# Nanobody mutations against a bacterial repeat domain

The target is a bacterial repeat domain-containing protein from a Verrucomicrobiota bacterium, and the binder is a nanobody (VHH).

Target sequence: MWLNWSDSGAISHTVAPTTNKTYTATFKTQYHLTMTHGTGGTVSPMSGWKNGGTAISISAMPASGFSFTNWNGSGTGSYSGSNNPASITMGGPITETATFTHN

Starting binder: EVQLQESGGGLVQAGGSLRLSCAASGSISSYYEVGWYRQAPGKQREVVAVIWRGGSPLYVDSVKGRFTISRDNAKNTVYLQMNSLKPEDTAVYYCNVRKSEYSDEEEWGKGTLVTVSS

In silico complex, binder last:
């Protein structure tokens, strides 16, 4: 169990009645997810900071007269391909770009 | 670069209408995409409507036929006309501009609260 203990108003809270620092050595590392898209649609979720190791569903919403083409992802845990929705896992900074094609 | 300020939110009965405005502190004509997003209590901020340079609007399905996005480049203002409002439209509404195609450069407004009561 991960626990944070307040000791003097500090936000560090990690005690282990268990194996000393094994459980408590994990950080809440955040990586930035950058979501971009070309003409003909939009994407979800918005760009933002995400906890590392988090699985995130990404989706593309084509405008009328367009079809979703693909994701082009970069970064550890990114996705490249035509799944919509698709899943990514925040293993580092990720950029995901959706491309749309006019019908 | 630009700063955005939303207005026009408030309390409205279901079935009513509101018009949101988003005033920009500078030119929005150079921005590729302008849009409205909303965040309901306990939910992620999500797209409502976007319009690209060249006037191709996109709406999320839940607002199609009820909401209309428009832009007035001469006044540096983006509008969201909201008709036939429902309680599920209750959210803080945010204006957004995006610099260019494939850009991650964007600016957000501070938001305006819309509450739709039954």
């Amino acid at each position: 169990m991960w626990l944070n203990w307040s000791d003097s108003g500090a936000i560090s809270h990690t005690v282990a009645p268990t194996t000393n620092k094994t459980y408590t050595a994990t950080f809440k590392t955040q990586y930035h997810l950058t979501m971009t898209h070309g003409t003909g649609g939009t994407v979800s979720p918005m760009s933002g900071w995400k906890n590392g190791g988090t699985a995130i569903s990404i989706s593309a919403m084509p405008a009328s007269g367009f079809s979703f083409t693909n994701w082009n992802g970069s970064g550890t845990g990114s996705y490249s391909g035509s799944n919509n929705p698709a899943s990514i896992t925040m293993g580092g900074p990720i950029t995901e770009t959706a491309t749309f094609t006019h019908n | 670069e630009v700063q955005l300020q939303e207005s026009g939110g408030g309390l409205v009965q279901a079935g009513g209408s509101l018009r949101l405005s988003c005033a920009a502190s500078g030119s929005i004509s150079s921005y590729y995409e302008v849009g409205w997003y909303r965040q309901a209590p306990g939910k992620q901020r999500e797209v409502v409507a976007v319009i690209w340079r060249g006037g191709s609007p996109l709406y999320v399905d839940s607002v199609k036929g009820r909401f209309t996005i428009s832009r007035d480049n001469a006044k540096n203002t983006v509008y969201l006309q909201m008709n036939s409002l429902k309680p599920e439209d209750t959210a803080v509404y945010y204006c957004n501009v995006r610099k260019s195609e494939y850009s991650d450069e964007e600016e957000w407004g501070k938001g305006t609260l819309v509450t739709v009561s039954s």

Residues are numbered sequentially along each chain, without an antibody numbering scheme. The site centers on target residues T34 to T42, a mostly strand segment with a short loop at T39 and G40. Nearby lie loop residues M46, S47, A63 and S64 and strand residues M61, P62, F66 and T97. In the starting model, the binder's CDRs meet the central segment, while its framework residues Y37, R45 and W108 rest on target M46 and its V47 on target T42.

All structures and effects described here are computed, not measured. Each design is compared with its parent, the best design up to that point.

## L58E/Y102G/S103E

In the binder's CDR2, L58 lies against target G41 and A63. In CDR3, Y102 forms a backbone-to-backbone hydrogen bond with target H37 and rests on H37, G38 and T97, while S103 grazes target T36. Bearing L58E/Y102G/S103E, the binder is predicted to bind less strongly. It cannot be placed reliably on the target. Losing both the leucine and the aromatic ring may be responsible, but the mutations are not separated.

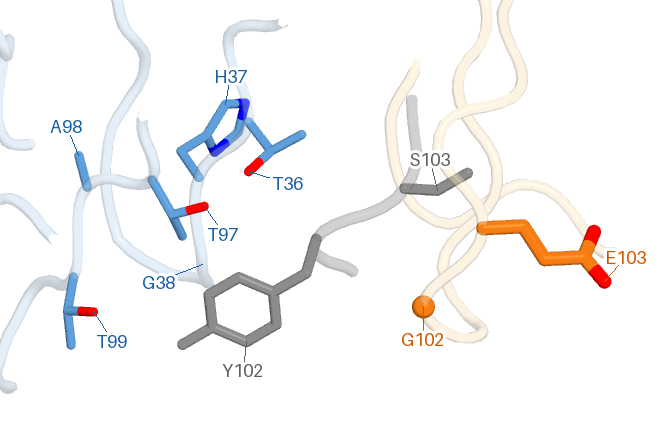
Y102G and S103E are overlaid on the parent's pose near T36, H37, G38 and T97, with old side chains gray, new ones orange and target residues blue. Throughout, dashed lines are the polar contacts of just the one model drawn; the text follows the consensus of the predictions, so the two can differ.

## W52Y

Binder W52, in CDR2, covers target G40, G41 and A63. The binder bearing W52Y is expected to stick about as well as the parent, which is retained. The tyrosine contacts target T39 and hydrogen-bonds to the backbone of G40 and G41. These polar contacts may roughly offset the lost tryptophan packing.

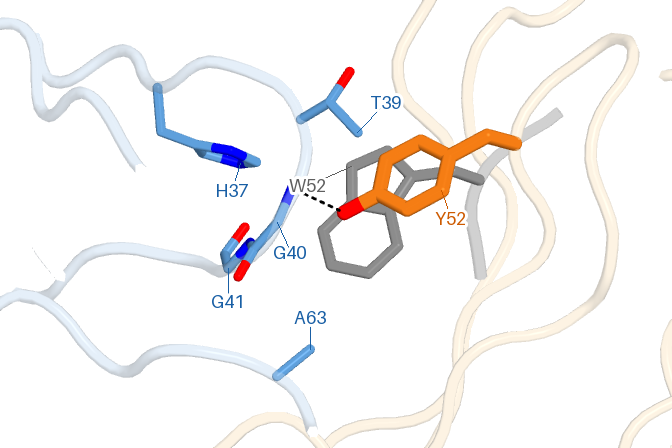
W52Y is shown with target T39, G40, G41 and A63.

## E33Y/Y59E/D104F

Binder E33, in CDR1, hydrogen-bonds to target H37. Y59 in CDR2 has no lasting contact, and D104 in CDR3 lies against target T34. The E33Y/Y59E/D104F combination compromises predicted affinity, and the binding mode becomes uncertain. Bulky rings may fit poorly where acidic side chains met polar partners, although no single mutation can be blamed.

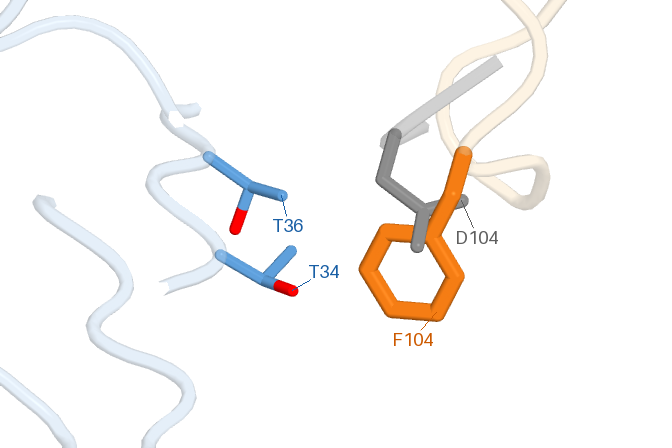
D104F is overlaid on the parent's pose beside target T34 and T36.

## L58G

L58G removes the binder side chain that contacts target G41 and A63. It weakens modelled binding and leaves no dependable pose. Because the mutation stands alone, it shows that the leucine matters, probably as a nonpolar cover for a patch where the target has little side chain of its own.

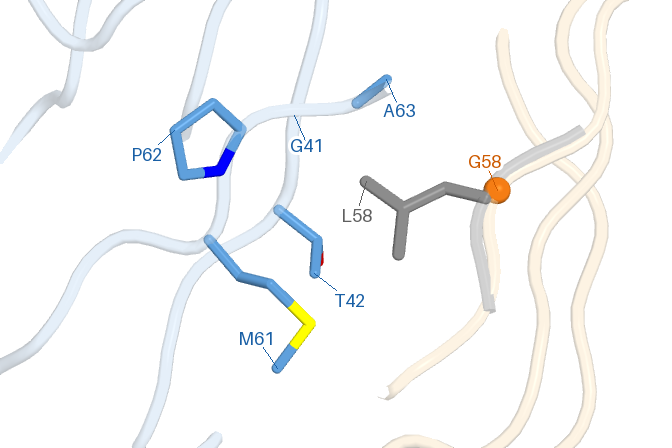
L58G is overlaid on the parent's pose near target G41, T42, P62 and A63.

## R98K/Y102R

Here R98K/Y102R is examined in CDR3, where R98 only brushes target M35 and H37, and Y102 lies along target H37, G38 and T97. Predicted binding is diminished, and the placement is unreliable. A flexible, charged arginine may be a poor substitute for the flat ring, though the lysine could also contribute.

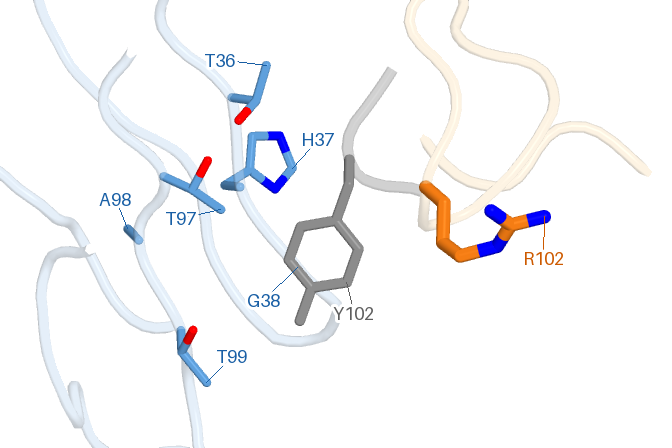
Y102R is shown with target T36, H37, G38 and T97.

## L58G/Y102M

This design replaces both the binder leucine over target G41 and A63 and the tyrosine beside target H37. Bearing L58G/Y102M, the binder is computed to bind less strongly, with no well-defined pose. L58G is already unfavorable alone, so the result says little about methionine at position 102.

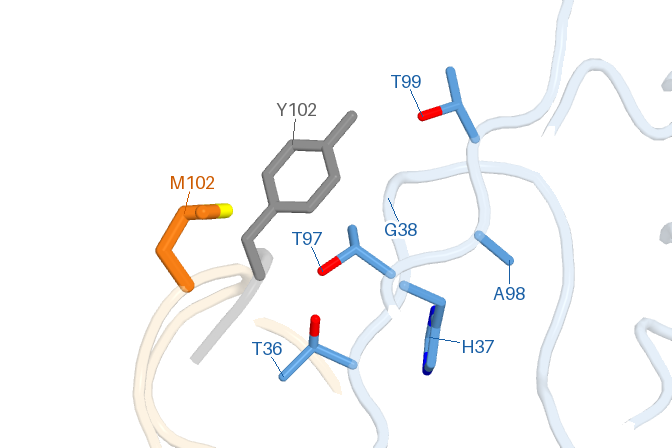
Y102M is overlaid on the parent's pose near target H37, G38 and T97.

## W52V/Y102R

Binder W52 covers target G40, G41 and A63, and Y102 pairs with target H37. The binder bearing W52V/Y102R is predicted to stick worse than the parent. Its position on the target is unresolved, so contacts cannot show which lost ring matters more.

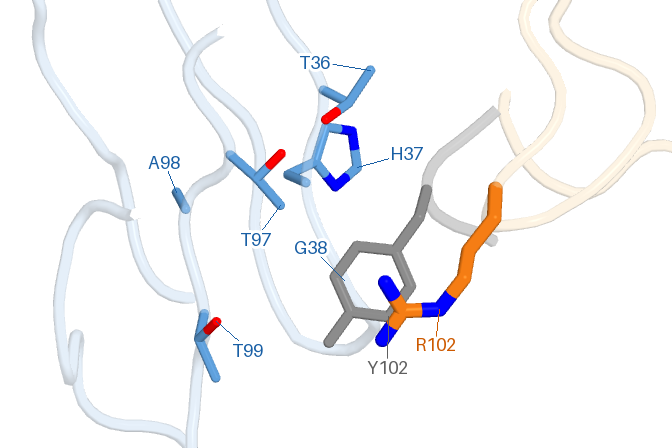
Y102R is drawn beside target H37, G38, T97 and T99.

## W52V/E106Y

W52V again shrinks the binder residue over target G40, G41 and A63, now alongside a mutation at CDR3 E106, which has no stable contact. W52V/E106Y greatly boosts predicted affinity, and this design becomes the parent.

V52 still touches target G40 and A63, Y106 reaches target M46, and binder D104 gains packing and a hydrogen bond with target S47. Aromatic rings pair well with methionine, so Y106 plausibly extends the framework's grip on M46. Neither mutation is tested alone, so the gain belongs to the pair.

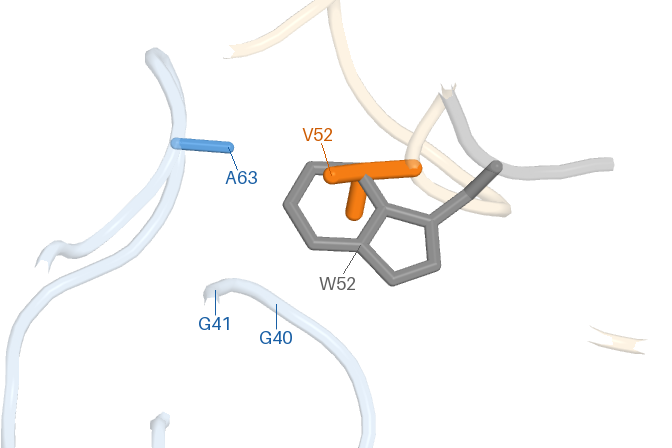
W52V is shown near target G40, G41 and A63, with the old binder superimposed on the new pose.

## S56G/E101P/E105R

Binder S56, in CDR2, grazes target A63 and S64. In CDR3, E101 starts out against target G38 and hydrogen-bonded to T39, while E105 makes no lasting contact. S56G/E101P/E105R strengthens modelled binding and is carried into the parent.

G56 forms a backbone-to-backbone hydrogen bond with target S64, P101 rests on target T39, and R105 stays clear of the target. Binder Y32 trades its hydrogen bond to T39 for bonds to the G40 and G41 backbone and contact with H37, while V52 loses its packing on G40 and A63. Glycine may let CDR2 approach S64, and proline may stiffen CDR3, but their shares are unknown.

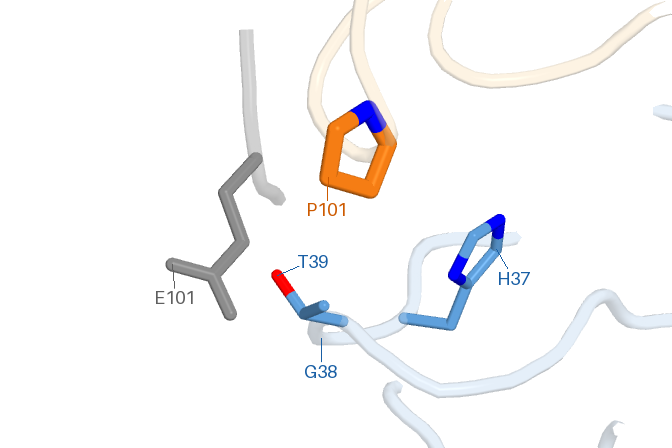
E101P is shown with target H37, G38 and T39.

## Y102R/Y106L

Here Y102R/Y106L is examined. In this parent, binder Y102 only skims target H37, G38 and T39, while Y106 contacts target M46. Predicted binding is sharply diminished. R102 makes only glancing contact with T36 and H37, L106 fails to hold M46, and binder R98 loses its hydrogen bonds to target H37 and T42. The rings may help position CDR3 as a whole, although their effects are not separated.

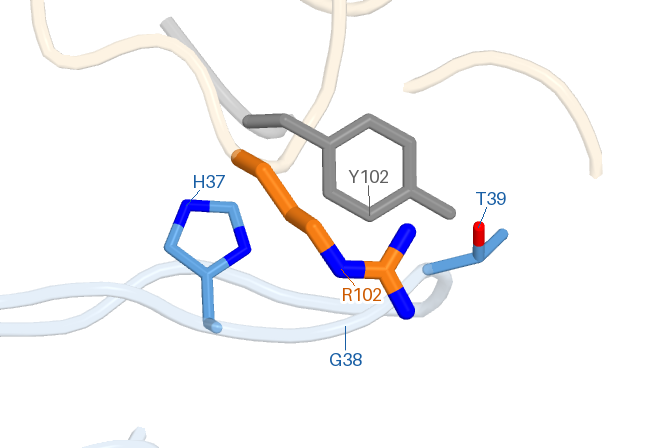
Y102R is shown next to target H37, G38 and T39.

## G55E

Binder G55, in CDR2, sits at the margin of target A63, S64 and F66. Bearing the G55E substitution, the binder is expected to bind far less strongly. The glutamate contacts F66, and binder Y102 and D104 gain some packing. However, the G56 bond to target S64, the R98 bond to target T42 and the P101 contact with target T39 all disappear. A charged side chain beside a phenyl ring is a poor match and probably displaces the loop.

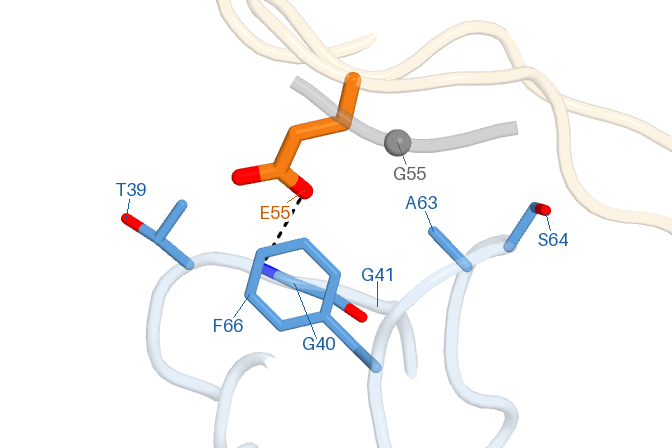
G55E is shown with target A63, S64 and F66.

## Y32T/R53H/G54M

Binder Y32, in CDR1, lies on target H37 and T39 and hydrogen-bonds to the G40 and G41 backbone. In CDR2, R53 brushes target T39, and G54 brushes target F66 and H102. The binder bearing Y32T/R53H/G54M is predicted to stick worse than the parent.

T32 makes no lasting contact, and H53 and M54 remain peripheral. Binder E33 and R98 gain hydrogen bonds to target H37, but the R98 bond to T42 is lost, as is packing by P101 and Y106. Threonine is probably too short to replace the tyrosine, though the other mutations may share the cost.

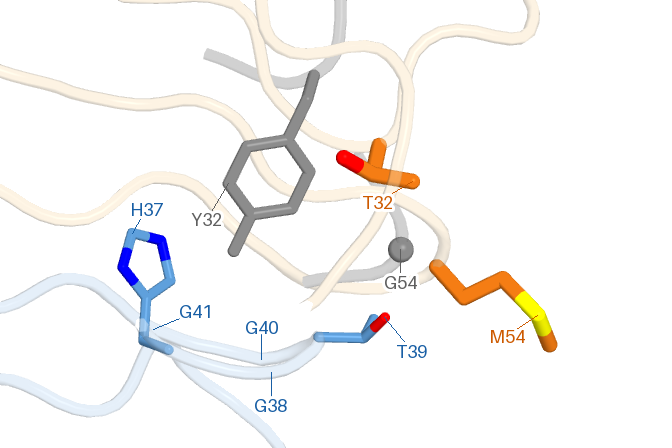
Y32T and G54M are shown with target residues H37 to G41.

## G54R/G56R

Binder G54 lies at the edge of target F66 and H102, and G56 bonds to the backbone of target S64. The G54R/G56R pair severely compromises computed affinity. R54 finds no stable partner, and R56 touches S64 without the backbone bond. Binder L58 loses contact with target G41 and T42, although D104 gains contact with S47. The long side chains likely lift CDR2 off the surface.

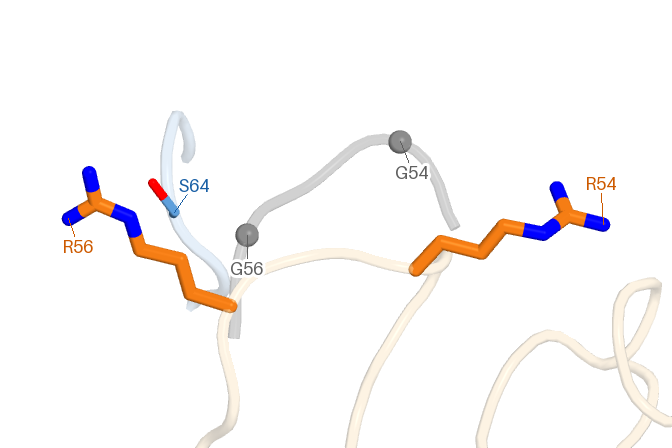
G56R and G54R are shown with target S64.

## E33Y/G55Y/G56H

In this parent, binder E33 hydrogen-bonds to target T42, G55 skims target A63, S64 and F66, and G56 pairs with S64. E33Y/G55Y/G56H weakens predicted binding. The binder adopts a different pose, with Y33 bonded to target S57, Y55 against target M61 and H56 out of steady contact. The added bulk may not fit the original arrangement.

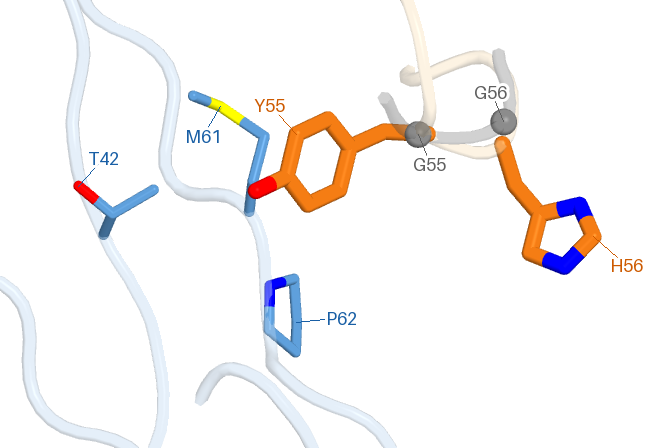
G55Y and G56H are shown near target T42, M61 and P62, with the old binder superimposed on the new pose.

## E33D

Here E33D is examined, which shortens the binder side chain bonded to target T42 while keeping its charge. Predicted binding is enhanced, and the design becomes the parent.

D33 itself only grazes target H37 and G41. Binder V52 regains target G40 and A63, and R98 gains a hydrogen bond to the H37 backbone, while Y32 gives up its packing on H37 and T39 and its bond to G40. The benefit appears indirect: the shorter acid may leave its neighbors room to settle.

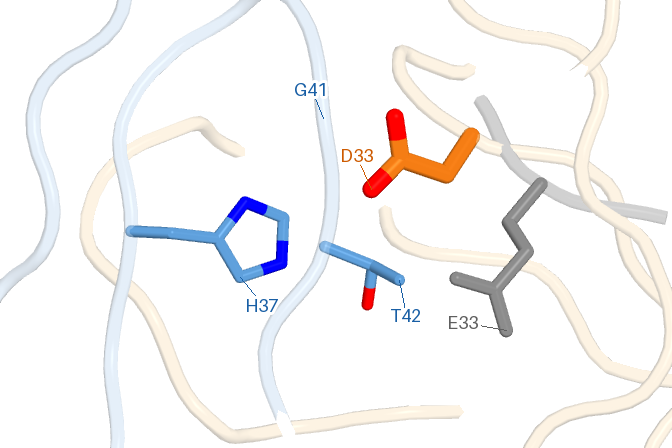
E33D is shown with target H37, G41 and T42.

## V52I

Binder V52 now contacts target G40, G41 and A63. Bearing the V52I substitution, the binder is modelled to bind less strongly. I52 keeps G41 and A63 but not G40, and binder L58 loses target P62. Size alone is an unlikely explanation, since tryptophan and tyrosine perform alike in the starting design. The extra methyl group may instead disturb the local fit in this parent.

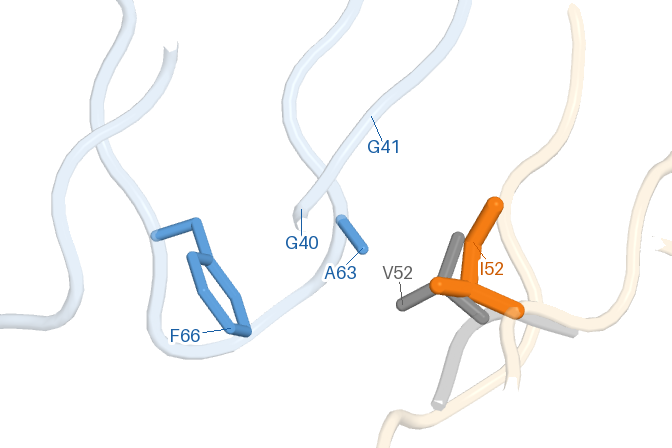
V52I is shown with target G40, G41, A63 and F66.

## V50T/R98V

Binder V50, in CDR2, lightly touches target T42. R98 now lies against target H37 and hydrogen-bonds to its side chain and to the backbone of H37 and G38. The binder bearing V50T/R98V is predicted to stick far worse than the parent. Neither new residue holds a contact, binder Y106 loses a hydrogen bond to H37, and L58 loses P62. Valine has neither arginine's reach nor its hydrogen-bond donors, which is the likelier cause, though V50T is not tested separately.

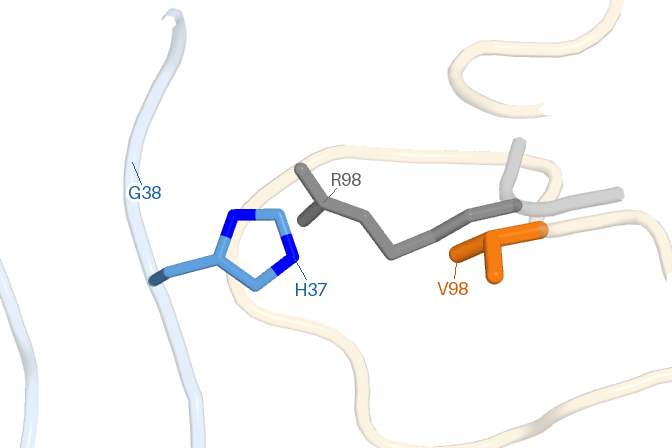
R98V is shown with target H37 and G38.

## G56S

G56S restores the starting residue at the binder position that pairs with the backbone of target S64. The mutation compromises predicted affinity. S56 merely brushes A63 and S64, binder V52 loses target G40, and L58 loses target P62. This reversal isolates a benefit of glycine. Serine, arginine and histidine all lack the backbone bond, suggesting that it needs glycine's flexibility or close approach.

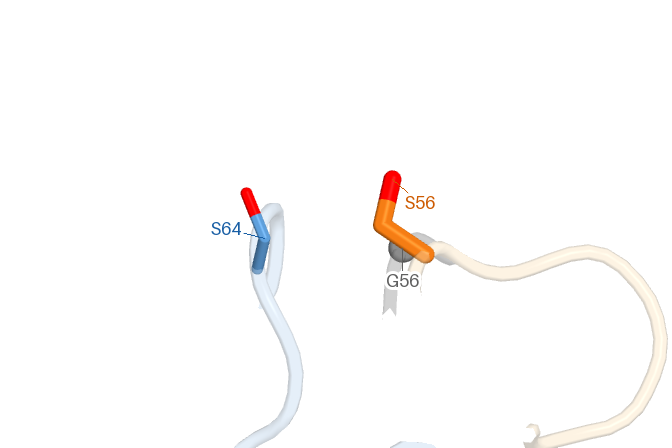
G56S is shown with target S64.

## D33V/Y102F/S103P

Binder D33 grazes target H37 and G41, and S103 grazes target T36 and H37. In this parent, Y102 pairs with the H37 backbone and rests on H37, G38 and T97. D33V/Y102F/S103P greatly weakens predicted binding, and no trustworthy pose emerges. Proline may distort the backbone beside the pairing residue, but the loss of the acid or the tyrosine hydroxyl could also matter.

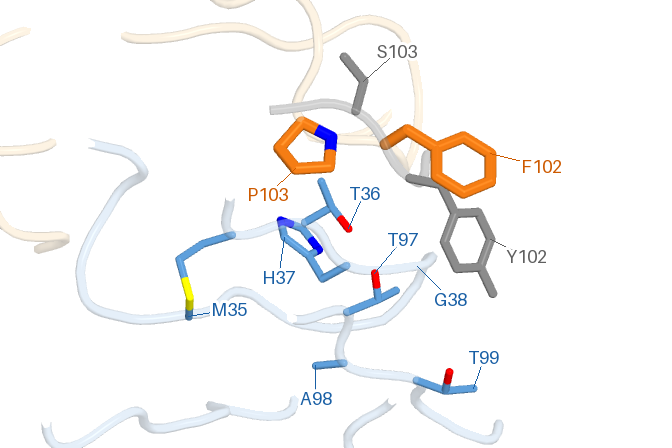
Y102F and S103P are overlaid on the parent's pose near target T36, H37, G38 and T97.

## The best design

The best design carries E33D/W52V/S56G/E101P/E105R/E106Y. It is predicted to bind far better than the starting binder, and its interface is modelled with confidence.

Final binder: EVQLQESGGGLVQAGGSLRLSCAASGSISSYYDVGWYRQAPGKQREVVAVIVRGGGPLYVDSVKGRFTISRDNAKNTVYLQMNSLKPEDTAVYYCNVRKSPYSDRYEWGKGTLVTVSS

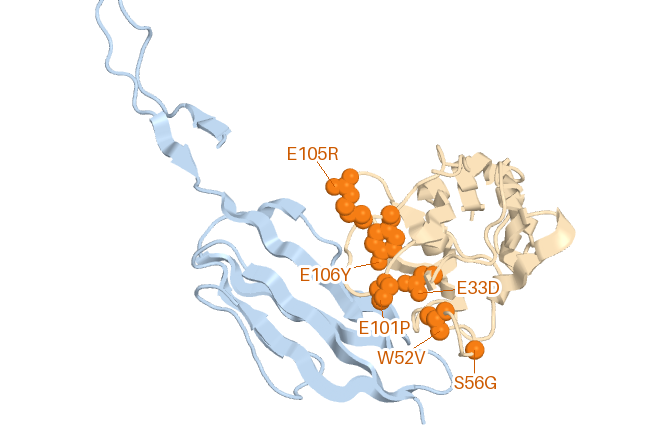
The final complex shows the target in pale blue and the binder in pale orange, with side chains that differ from the start as orange spheres.

## What the target wants from a binder

At target H37 and G38, the predictions favor a long hydrogen-bond donor and a flat ring, supplied by binder R98 and Y102, with P101 alongside. Every design that replaces either R98 or Y102 fares worse, though always with other mutations present. Nearby, aspartate is preferred to glutamate at binder position 33.

Over target G40 to T42 and M61 to A63, the predictions favor closely fitted nonpolar side chains: binder V47, V52 and L58. Glycine at binder position 56 permits the backbone bond to target S64. Target M46 is best served by a largely aromatic surround of binder Y37, R45, Y106 and W108, while binder D104 provides a polar partner for target S47.

The predictions argue against bulky or charged residues at binder positions 54 to 56, removal of the L58 side chain, and isoleucine in place of V52. They favor keeping the close backbone pairings with target H37 and S64, with snug packing between them.